# Mutating a nanobody against the Thiomonas excisionase Xis

The starting design was a nanobody modelled against the excisionase Xis from Thiomonas, with its third binding loop, CDR3, making most of the contacts.

Target sequence: MTQTPTQTPPAQTLLTVKTVQQWTQLSRTTIYRLTVSGHLHPVRIGRALRFRRDEIAALMQNGVTTIADNLAP

Starting nanobody: QVQLQESGGGLVQPGGSLRLSCTASESGYRILLDGWYRQISGKERELVARIESANGSIDYSDSVKGRFTITRDNTKNTVYLQMNSLKRGDTAVYYCNAFLDSPDDLIEIWGQGTQVTVSS

Predicted structure:
């Protein structure tokens, strides 16, 4: 795995799912669907999933509702 | 302290059936999604089947459609995988996986894996 962050190291803000919901207005269900489909790449802190701020910001710029709707089977 | 406890693996002949069970320990967390993955020797872990608790939506891999059935019993926090018409290519370690809802976090947990061997 050779991915590099897309920005100079920001304050390494990792968001809880609660904060992601507040920012995106998505349900917990949709957030985990984005994770299992590979649209989000959370960091695991123990068993907890945390979300990079820059990845969530990119998701919001790309039309969160449209991407989430396209995950339905 | 939530854990997944798997059972039901074993040795079976081609054409046979097995039923896997995976029970989440009592934890106070709600299960949002759970299901089964498998790792065939020499390959990456792959989805077999998963079920969302809120709407009952089910996703099967193409290789098991029509042969495997996932069900869930919410009163027991248990997900089942009924595996029919087993083939030698189904031989793998099967892992239970769950996503749990906590107040601030999503939590992902895995079982230890159970071996399924299809051999004559």
């Amino acid at each position: 795995m050779t991915q590099t962050p897309t920005q100079t190291p920001p304050a390494q803000t990792l968001l809880t799912v609660k904060t992601v919901q507040q920012w995106t207005q998505l349900s917990r269900t949709t957030i985990y669907r984005l994770t299992v489909s590979g649209h989000l790449h959370p960091v695991r802190i123990g068993r907890a999933l945390r979300f990079r701020r820059d990845e969530i910001a990119a998701l919001m710029q790309n039309g969160v509702t449209t991407i989430a709707d396209n995950l339905a089977p | 302290q939530v854990q997944l406890q798997e059972s039901g693996g074993g040795l079976v002949q081609p054409g046979g059936s097995l039923r896997l069970s995976c029970t989440a320990s009592e934890s106070g967390y709600r299960i949002l999604l759970d299901g089964w993955y498998r790792q065939i020797s020499g390959k990456e872990r792959e989805l077999v089947a998963r079920i969302e608790s809120a709407n009952g939506s089910i996703d099967y891999s193409d290789s098991v459609k029509g042969r495997f059935t996932i069900t869930r019993d919410n009163t027991k926090n248990t997900v089942y995988l009924q595996m029919n018409s087993l083939k030698r290519g189904d031989t793998a370690v099967y892992y239970c996986n769950a996503f749990l809802d906590s107040p601030d976090d999503l939590i992902e947990i895995w079982g230890q894996g159970t071996q399924v061997t299809v051999s004559s």

Residues are numbered sequentially along each chain, not by an antibody scheme. All structures and changes in binding came from computer prediction, and none was measured experimentally.

In CDR3, Asp101, Asp104, Asp105 and Glu108 formed salt bridges with the target's Arg28, Lys18, Arg50 and Arg44, respectively. Leu106 and Glu108 also made backbone-to-backbone hydrogen bonds with target Leu49 and Arg47. CDR1 and CDR2 rested against the target helix carrying Tyr32, Arg33 and Val36. Each round mutated the best design so far, called the parent.

## Round 1: asparagine in place of Ser102

Predicted binding was improved, and the variant became the parent. Both residues at this CDR3 position made a backbone hydrogen bond to target Arg28. Nearby, Asp104 lost its backbone bonds to target Val17 and Lys18, and Asp105 its packing against target Ala48. These contacts do not explain the gain.

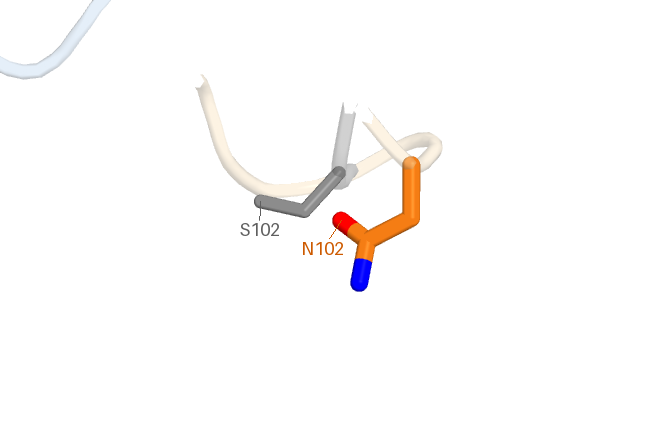
Asparagine (orange) in place of Ser102 (gray), with no target residue (otherwise blue) near enough to draw. Throughout, dashed lines are the polar contacts of just the one model drawn; some don't hold up in repeat predictions, and the text doesn't count them.

## Round 2: methionine in place of Leu33, tryptophan in place of Glu52

The pair made predicted binding much weaker and was discarded. In the parent, Leu33 of CDR1 lay against target Tyr32 and Val36, while Glu52 of CDR2 paired with target Arg33. The variant could not be placed reliably. Trading a complementary charge for a bulky ring may have hurt, but neither mutation was tested alone.

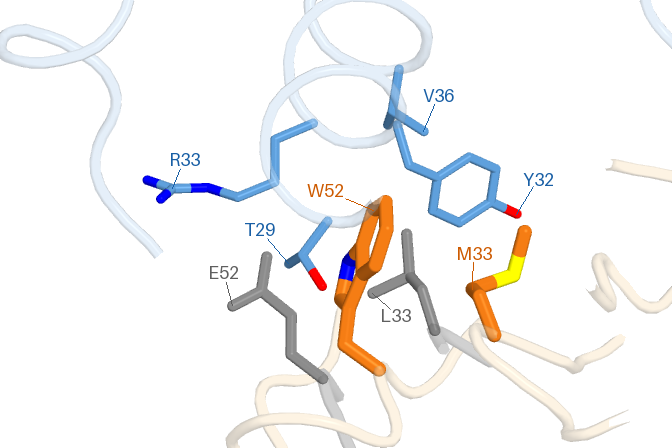
Methionine at 33 and tryptophan at 52, with target Thr29, Tyr32, Arg33 and Val36.

## Round 3: tryptophan in place of Tyr29, asparagine in place of Asp104

Predicted binding was essentially unchanged, so the parent stayed. Either ring at CDR1 position 29 only grazed target Arg47. The neutral Asn104 gave up the salt bridge to target Lys18 and made only light contacts, suggesting that this bridge was dispensable, unless the tryptophan compensated.

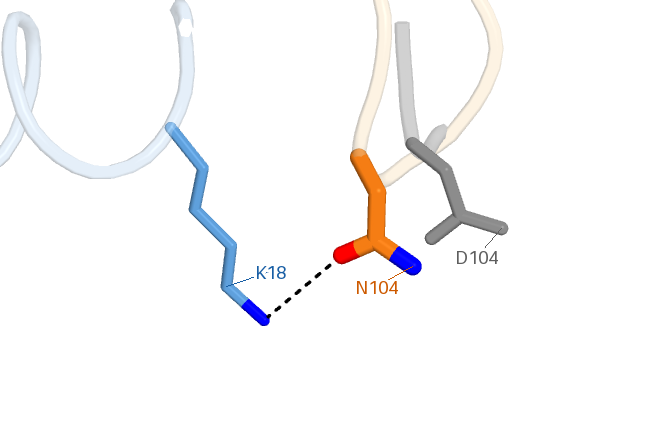
Asparagine in place of Asp104, beside target Lys18.

## Round 4: arginine in place of Leu32

This mutation sharply reduced predicted binding. Leu32, in CDR1, had packed against target Tyr32 and made a backbone hydrogen bond to it. With arginine, no dependable complex emerged. A positive charge probably suited this site poorly, given the target's nearby Arg28.

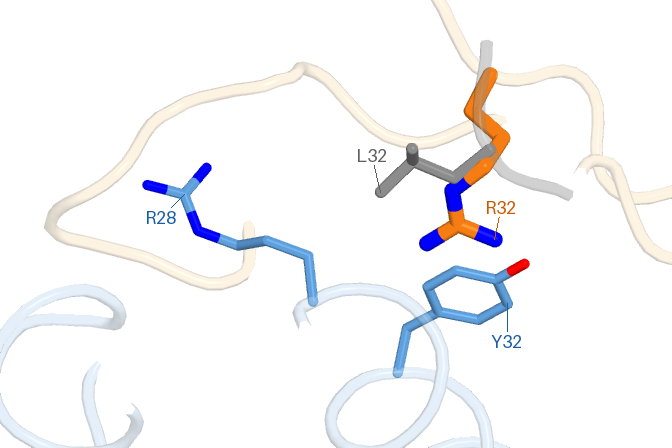
Arginine in place of Leu32, overlaid on the parent's pose with target Arg28 and Tyr32.

## Round 5: serine in place of Asn102, glutamate in place of Asp105

Predicted binding was far weaker, and the variant's position was uncertain. The parent's Asn102 had a backbone hydrogen bond to target Arg28, and Asp105 a salt bridge to target Arg50. Since serine had made the same bond in the starting design, the longer glutamate was the likelier cause of so large a loss.

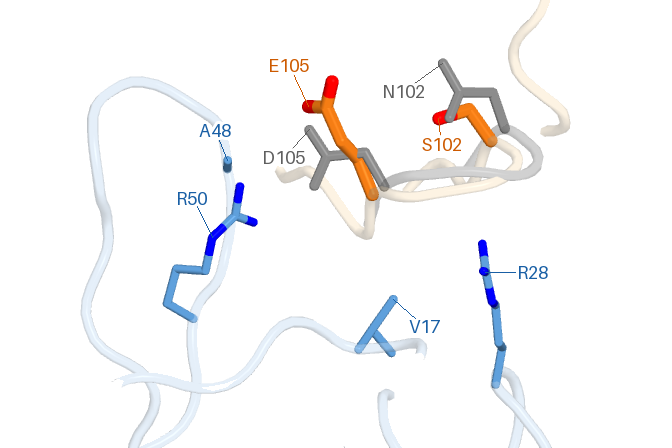
Serine at 102 and glutamate at 105, with target Val17, Arg28, Ala48 and Arg50.

## Round 6: tyrosine in place of Phe99, leucine in place of Ile107

Predicted binding was stronger, and both CDR3 mutations were carried forward. Tyr99 kept the ring's packing against target Val36 and Leu49, though not Thr35. Leu107 retained contact with target Arg47 and also reached Ala48. These conservative changes may have refined the fit, but their contributions could not be separated.

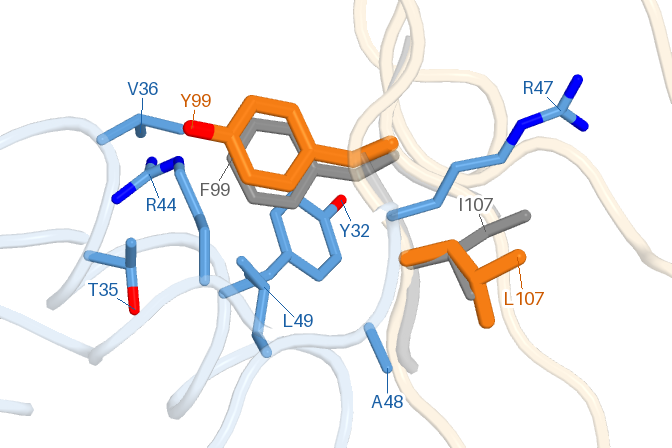
Tyrosine at 99 and leucine at 107, with target residues including Val36, Arg47, Ala48 and Leu49.

## Round 7: valine in place of Leu32, phenylalanine in place of Ile109

Together these greatly reduced predicted binding and left no trustworthy arrangement. Leu32 had rested on target Tyr32, and Ile109 of CDR3 on target Arg47. Both replacements were hydrophobic, so size or shape probably mattered at one site or both.

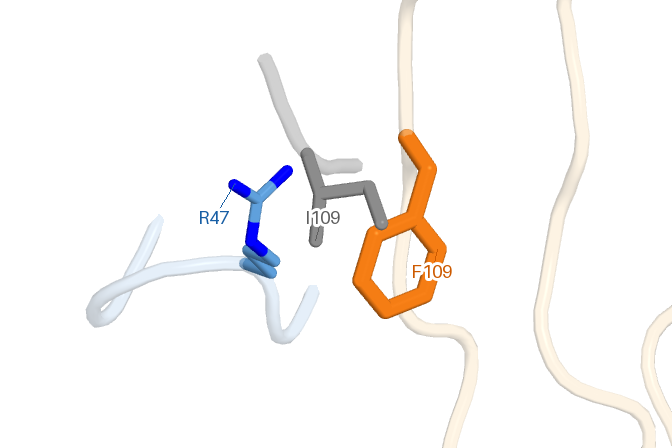
Phenylalanine in place of Ile109, beside target Arg47.

## Round 8: histidine in place of Asp105, threonine in place of Leu106

Much weaker predicted binding followed, without a reliable complex. Histidine removed the negative charge facing target Arg50. Threonine put a smaller, polar side chain where Leu106 had nestled among target Val17, Tyr32 and Leu49. Either loss could have unsettled CDR3.

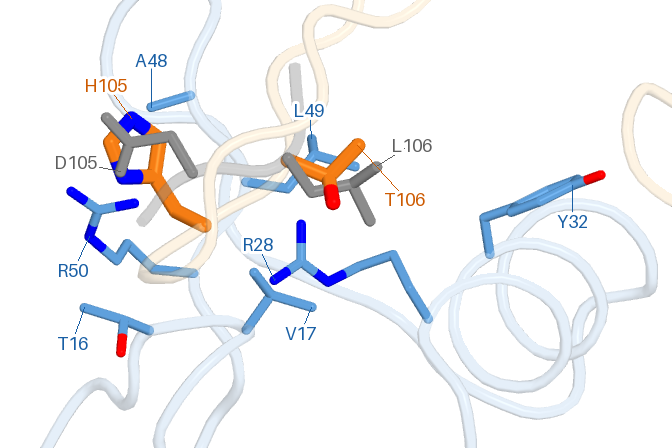
Histidine at 105 and threonine at 106, overlaid on the parent's pose near target Val17, Tyr32, Leu49 and Arg50.

## Round 9: tyrosine in place of both Leu33 and Arg50

Predicted binding was greatly reduced. Tyr33 still lay against target Tyr32 and Val36, and Tyr99 gained contact with target Thr35. In CDR2, however, the nanobody's Arg50 had leaned on target Val36, whereas Tyr50 found no consistent partner. That loss, or crowding by two new rings, may have been responsible.

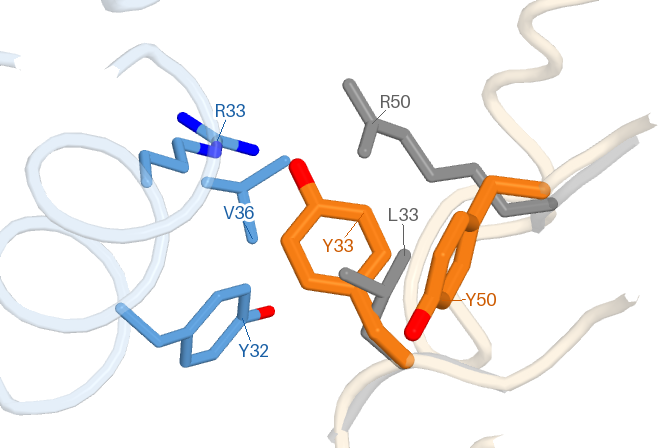
Tyrosines at nanobody positions 33 and 50, with target Tyr32, Arg33 and Val36.

## Round 10: glutamate in place of Asp105

On its own, this mutation made predicted binding much weaker, and the nanobody could not be positioned with confidence. Glutamate kept the charge that had paired with target Arg50 but added one methylene group. The site therefore seemed to depend on geometry, supporting the suspicion from round 5.

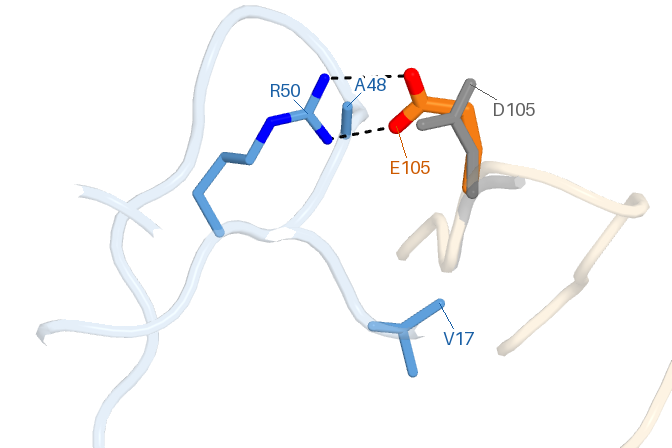
Glutamate in place of Asp105, with target Val17, Ala48 and Arg50.

## Round 11: glycine in place of Glu108

Predicted binding fell steeply, leaving the complex poorly defined. Glu108 had combined a salt bridge to target Arg44 with a backbone bond to target Arg47. Glycine cannot make the first, and its flexibility may have loosened the second.

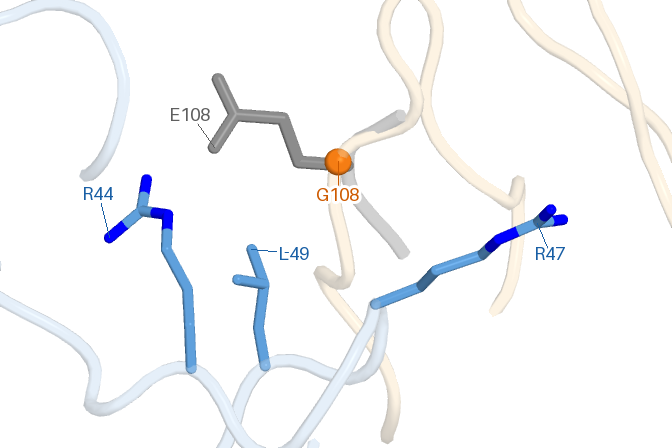
Glycine in place of Glu108, overlaid on the parent's pose with target Arg44, Arg47 and Leu49.

## Round 12: leucine in place of Asp101, glutamate in place of Asp105

Predicted binding was again far weaker, with no dependable placement. Leucine could not reproduce the salt bridge from Asp101 to target Arg28. However, glutamate opposite target Arg50 had already caused a large loss alone, so this round revealed little about position 101.

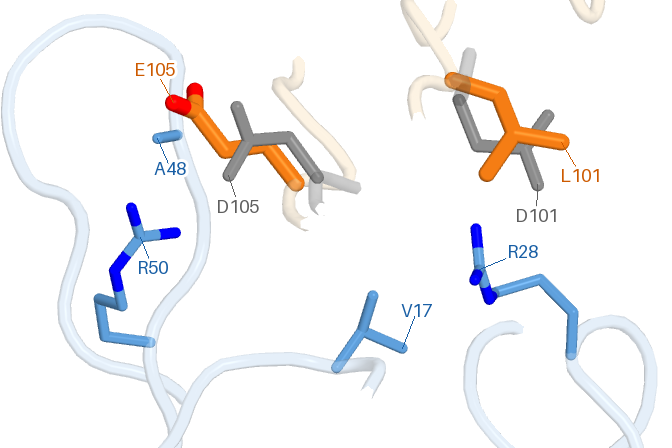
Leucine at 101 and glutamate at 105, overlaid on the parent's pose near target Arg28 and Arg50.

## Round 13: proline in place of Tyr99, alanine in place of Ile109

This pair sharply reduced predicted binding, and the new contacts were uncertain. Tyr99 had covered target Val36 and Leu49, and Ile109 had lain along target Arg47. Both replacements offered less packing surface, and proline may also have distorted the CDR3 backbone.

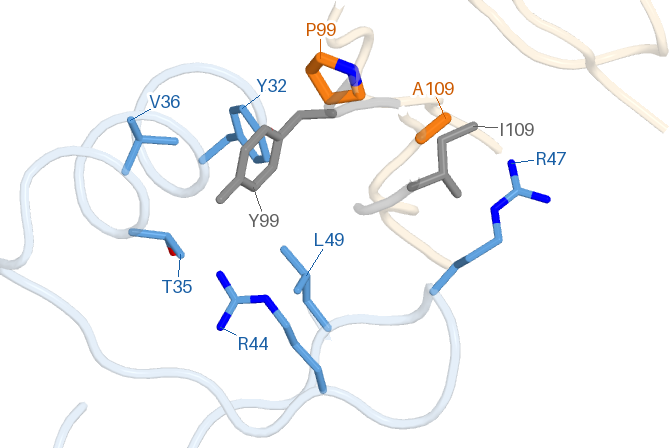
Proline at 99 and alanine at 109, with target residues including Val36, Arg47 and Leu49.

## Round 14: tyrosine in place of Asp105

The result was much weaker predicted binding and no convincing complex. A large neutral ring could not replace the salt bridge to target Arg50. Taken with the glutamate result, this suggested a need for a side chain both short and acidic.

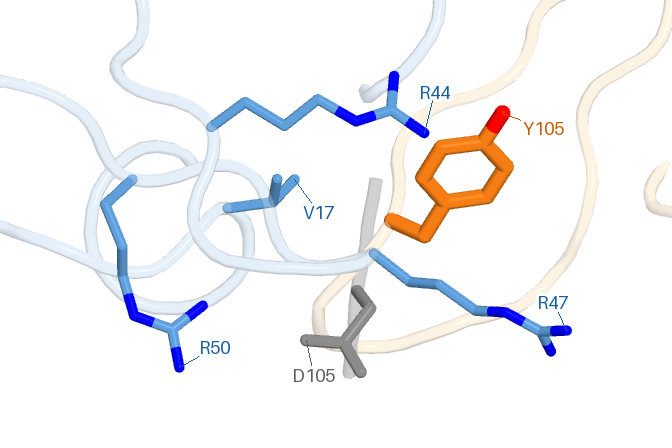
Tyrosine in place of Asp105, with target Val17, Arg44, Arg47 and Arg50.

## Round 15: asparagine in place of Asp101, phenylalanine in place of Leu106

Predicted binding was greatly reduced, and the variant's orientation was unresolved. Asparagine neutralized the partner of target Arg28, while phenylalanine enlarged the residue fitted against target Val17, Tyr32 and Leu49. Lost charge, crowding or both could account for the drop.

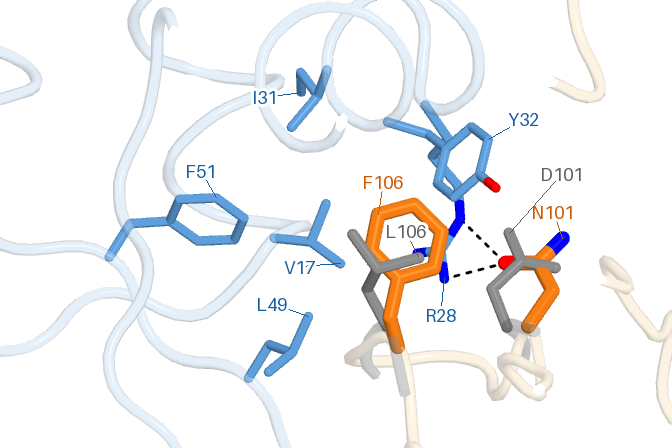
Asparagine at 101 and phenylalanine at 106, near target Val17, Arg28, Tyr32 and Leu49.

## Round 16: arginine in place of Leu32, glutamate in place of Leu107

Predicted binding was far weaker. Arg32 exchanged leucine's contacts with target Tyr32 for a hydrogen bond to target Thr29. Glu107 gained a salt bridge to target Arg47 but lost contact with Ala48. Leu33 and Glu52 also lost their hold on target Tyr32, although Tyr99 now reached it. The new polar bonds apparently could not offset these losses, consistent with the cost of arginine alone in round 4.

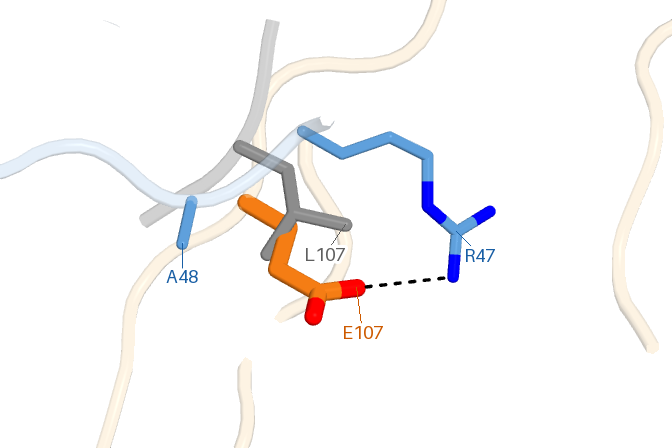
Glutamate in place of Leu107, with target Arg47 and Ala48.

## Round 17: glycine in place of Leu33, threonine in place of Asp34

Predicted binding was much stronger, and both CDR1 mutations were kept. Leu33 had packed against target Tyr32 and Val36, while Asp34 had no stable target contact. Their replacements merely brushed Tyr32. That target ring gained packing from Tyr99, but lost packing from Leu106 and hydrogen bonds from Leu32 and Glu52. Leu32 now lay against target Arg28, which the nanobody's Arg30 also approached despite their like charges.

These mixed changes do not readily explain the gain. Less bulk at 33, or removal of the charge at 34, may have let the loop settle differently.

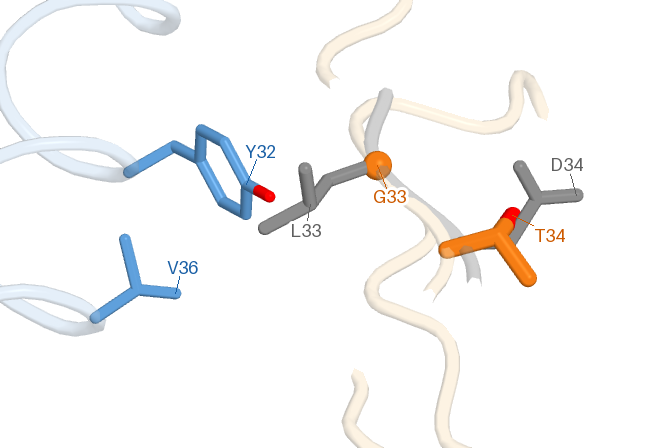
Glycine at 33 and threonine at 34, with target Tyr32 and Val36.

## The final design

The round 17 variant was the best overall, with far stronger predicted binding than the starting design. It carried Gly33, Thr34, Tyr99, Asn102 and Leu107.

Final sequence: QVQLQESGGGLVQPGGSLRLSCTASESGYRILGTGWYRQISGKERELVARIESANGSIDYSDSVKGRFTITRDNTKNTVYLQMNSLKRGDTAVYYCNAYLDNPDDLLEIWGQGTQVTVSS

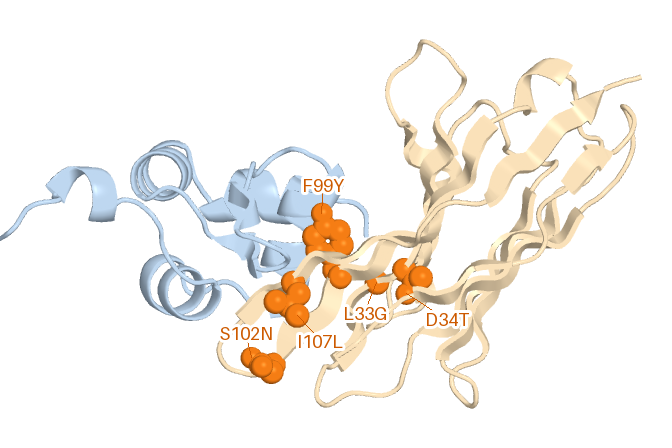
The final complex, with the target pale blue, the nanobody pale orange and the mutated side chains as orange spheres.

## What the target wants from a binder

The predictions favored an acidic CDR3 matched to the target's arginines. Single mutations gave the clearest support to Asp105, facing target Arg50, and Glu108, facing target Arg44. Asp101, facing target Arg28, seemed worth keeping but was never changed alone. The charge at 104 appeared less important.

Between these charges, the favored design packed an aromatic ring at 99 against target Tyr32, Val36 and Leu49, leucine at 106 against target Val17, Leu49 and Phe51, and aliphatic residues at 107 and 109 against target Arg47. Asparagine was preferred to serine at 102. Along the target helix, the predictions favored Leu32 followed by the Gly33 and Thr34 pair, with the nanobody's Arg50 and Glu52 retained.

The clearest things to avoid were arginine at 32, a larger side chain at 105 even if acidic, and glycine at 108. Large rings at 50, 52, 106 or 109 also accompanied weaker predicted binding, although each was tried only alongside another mutation.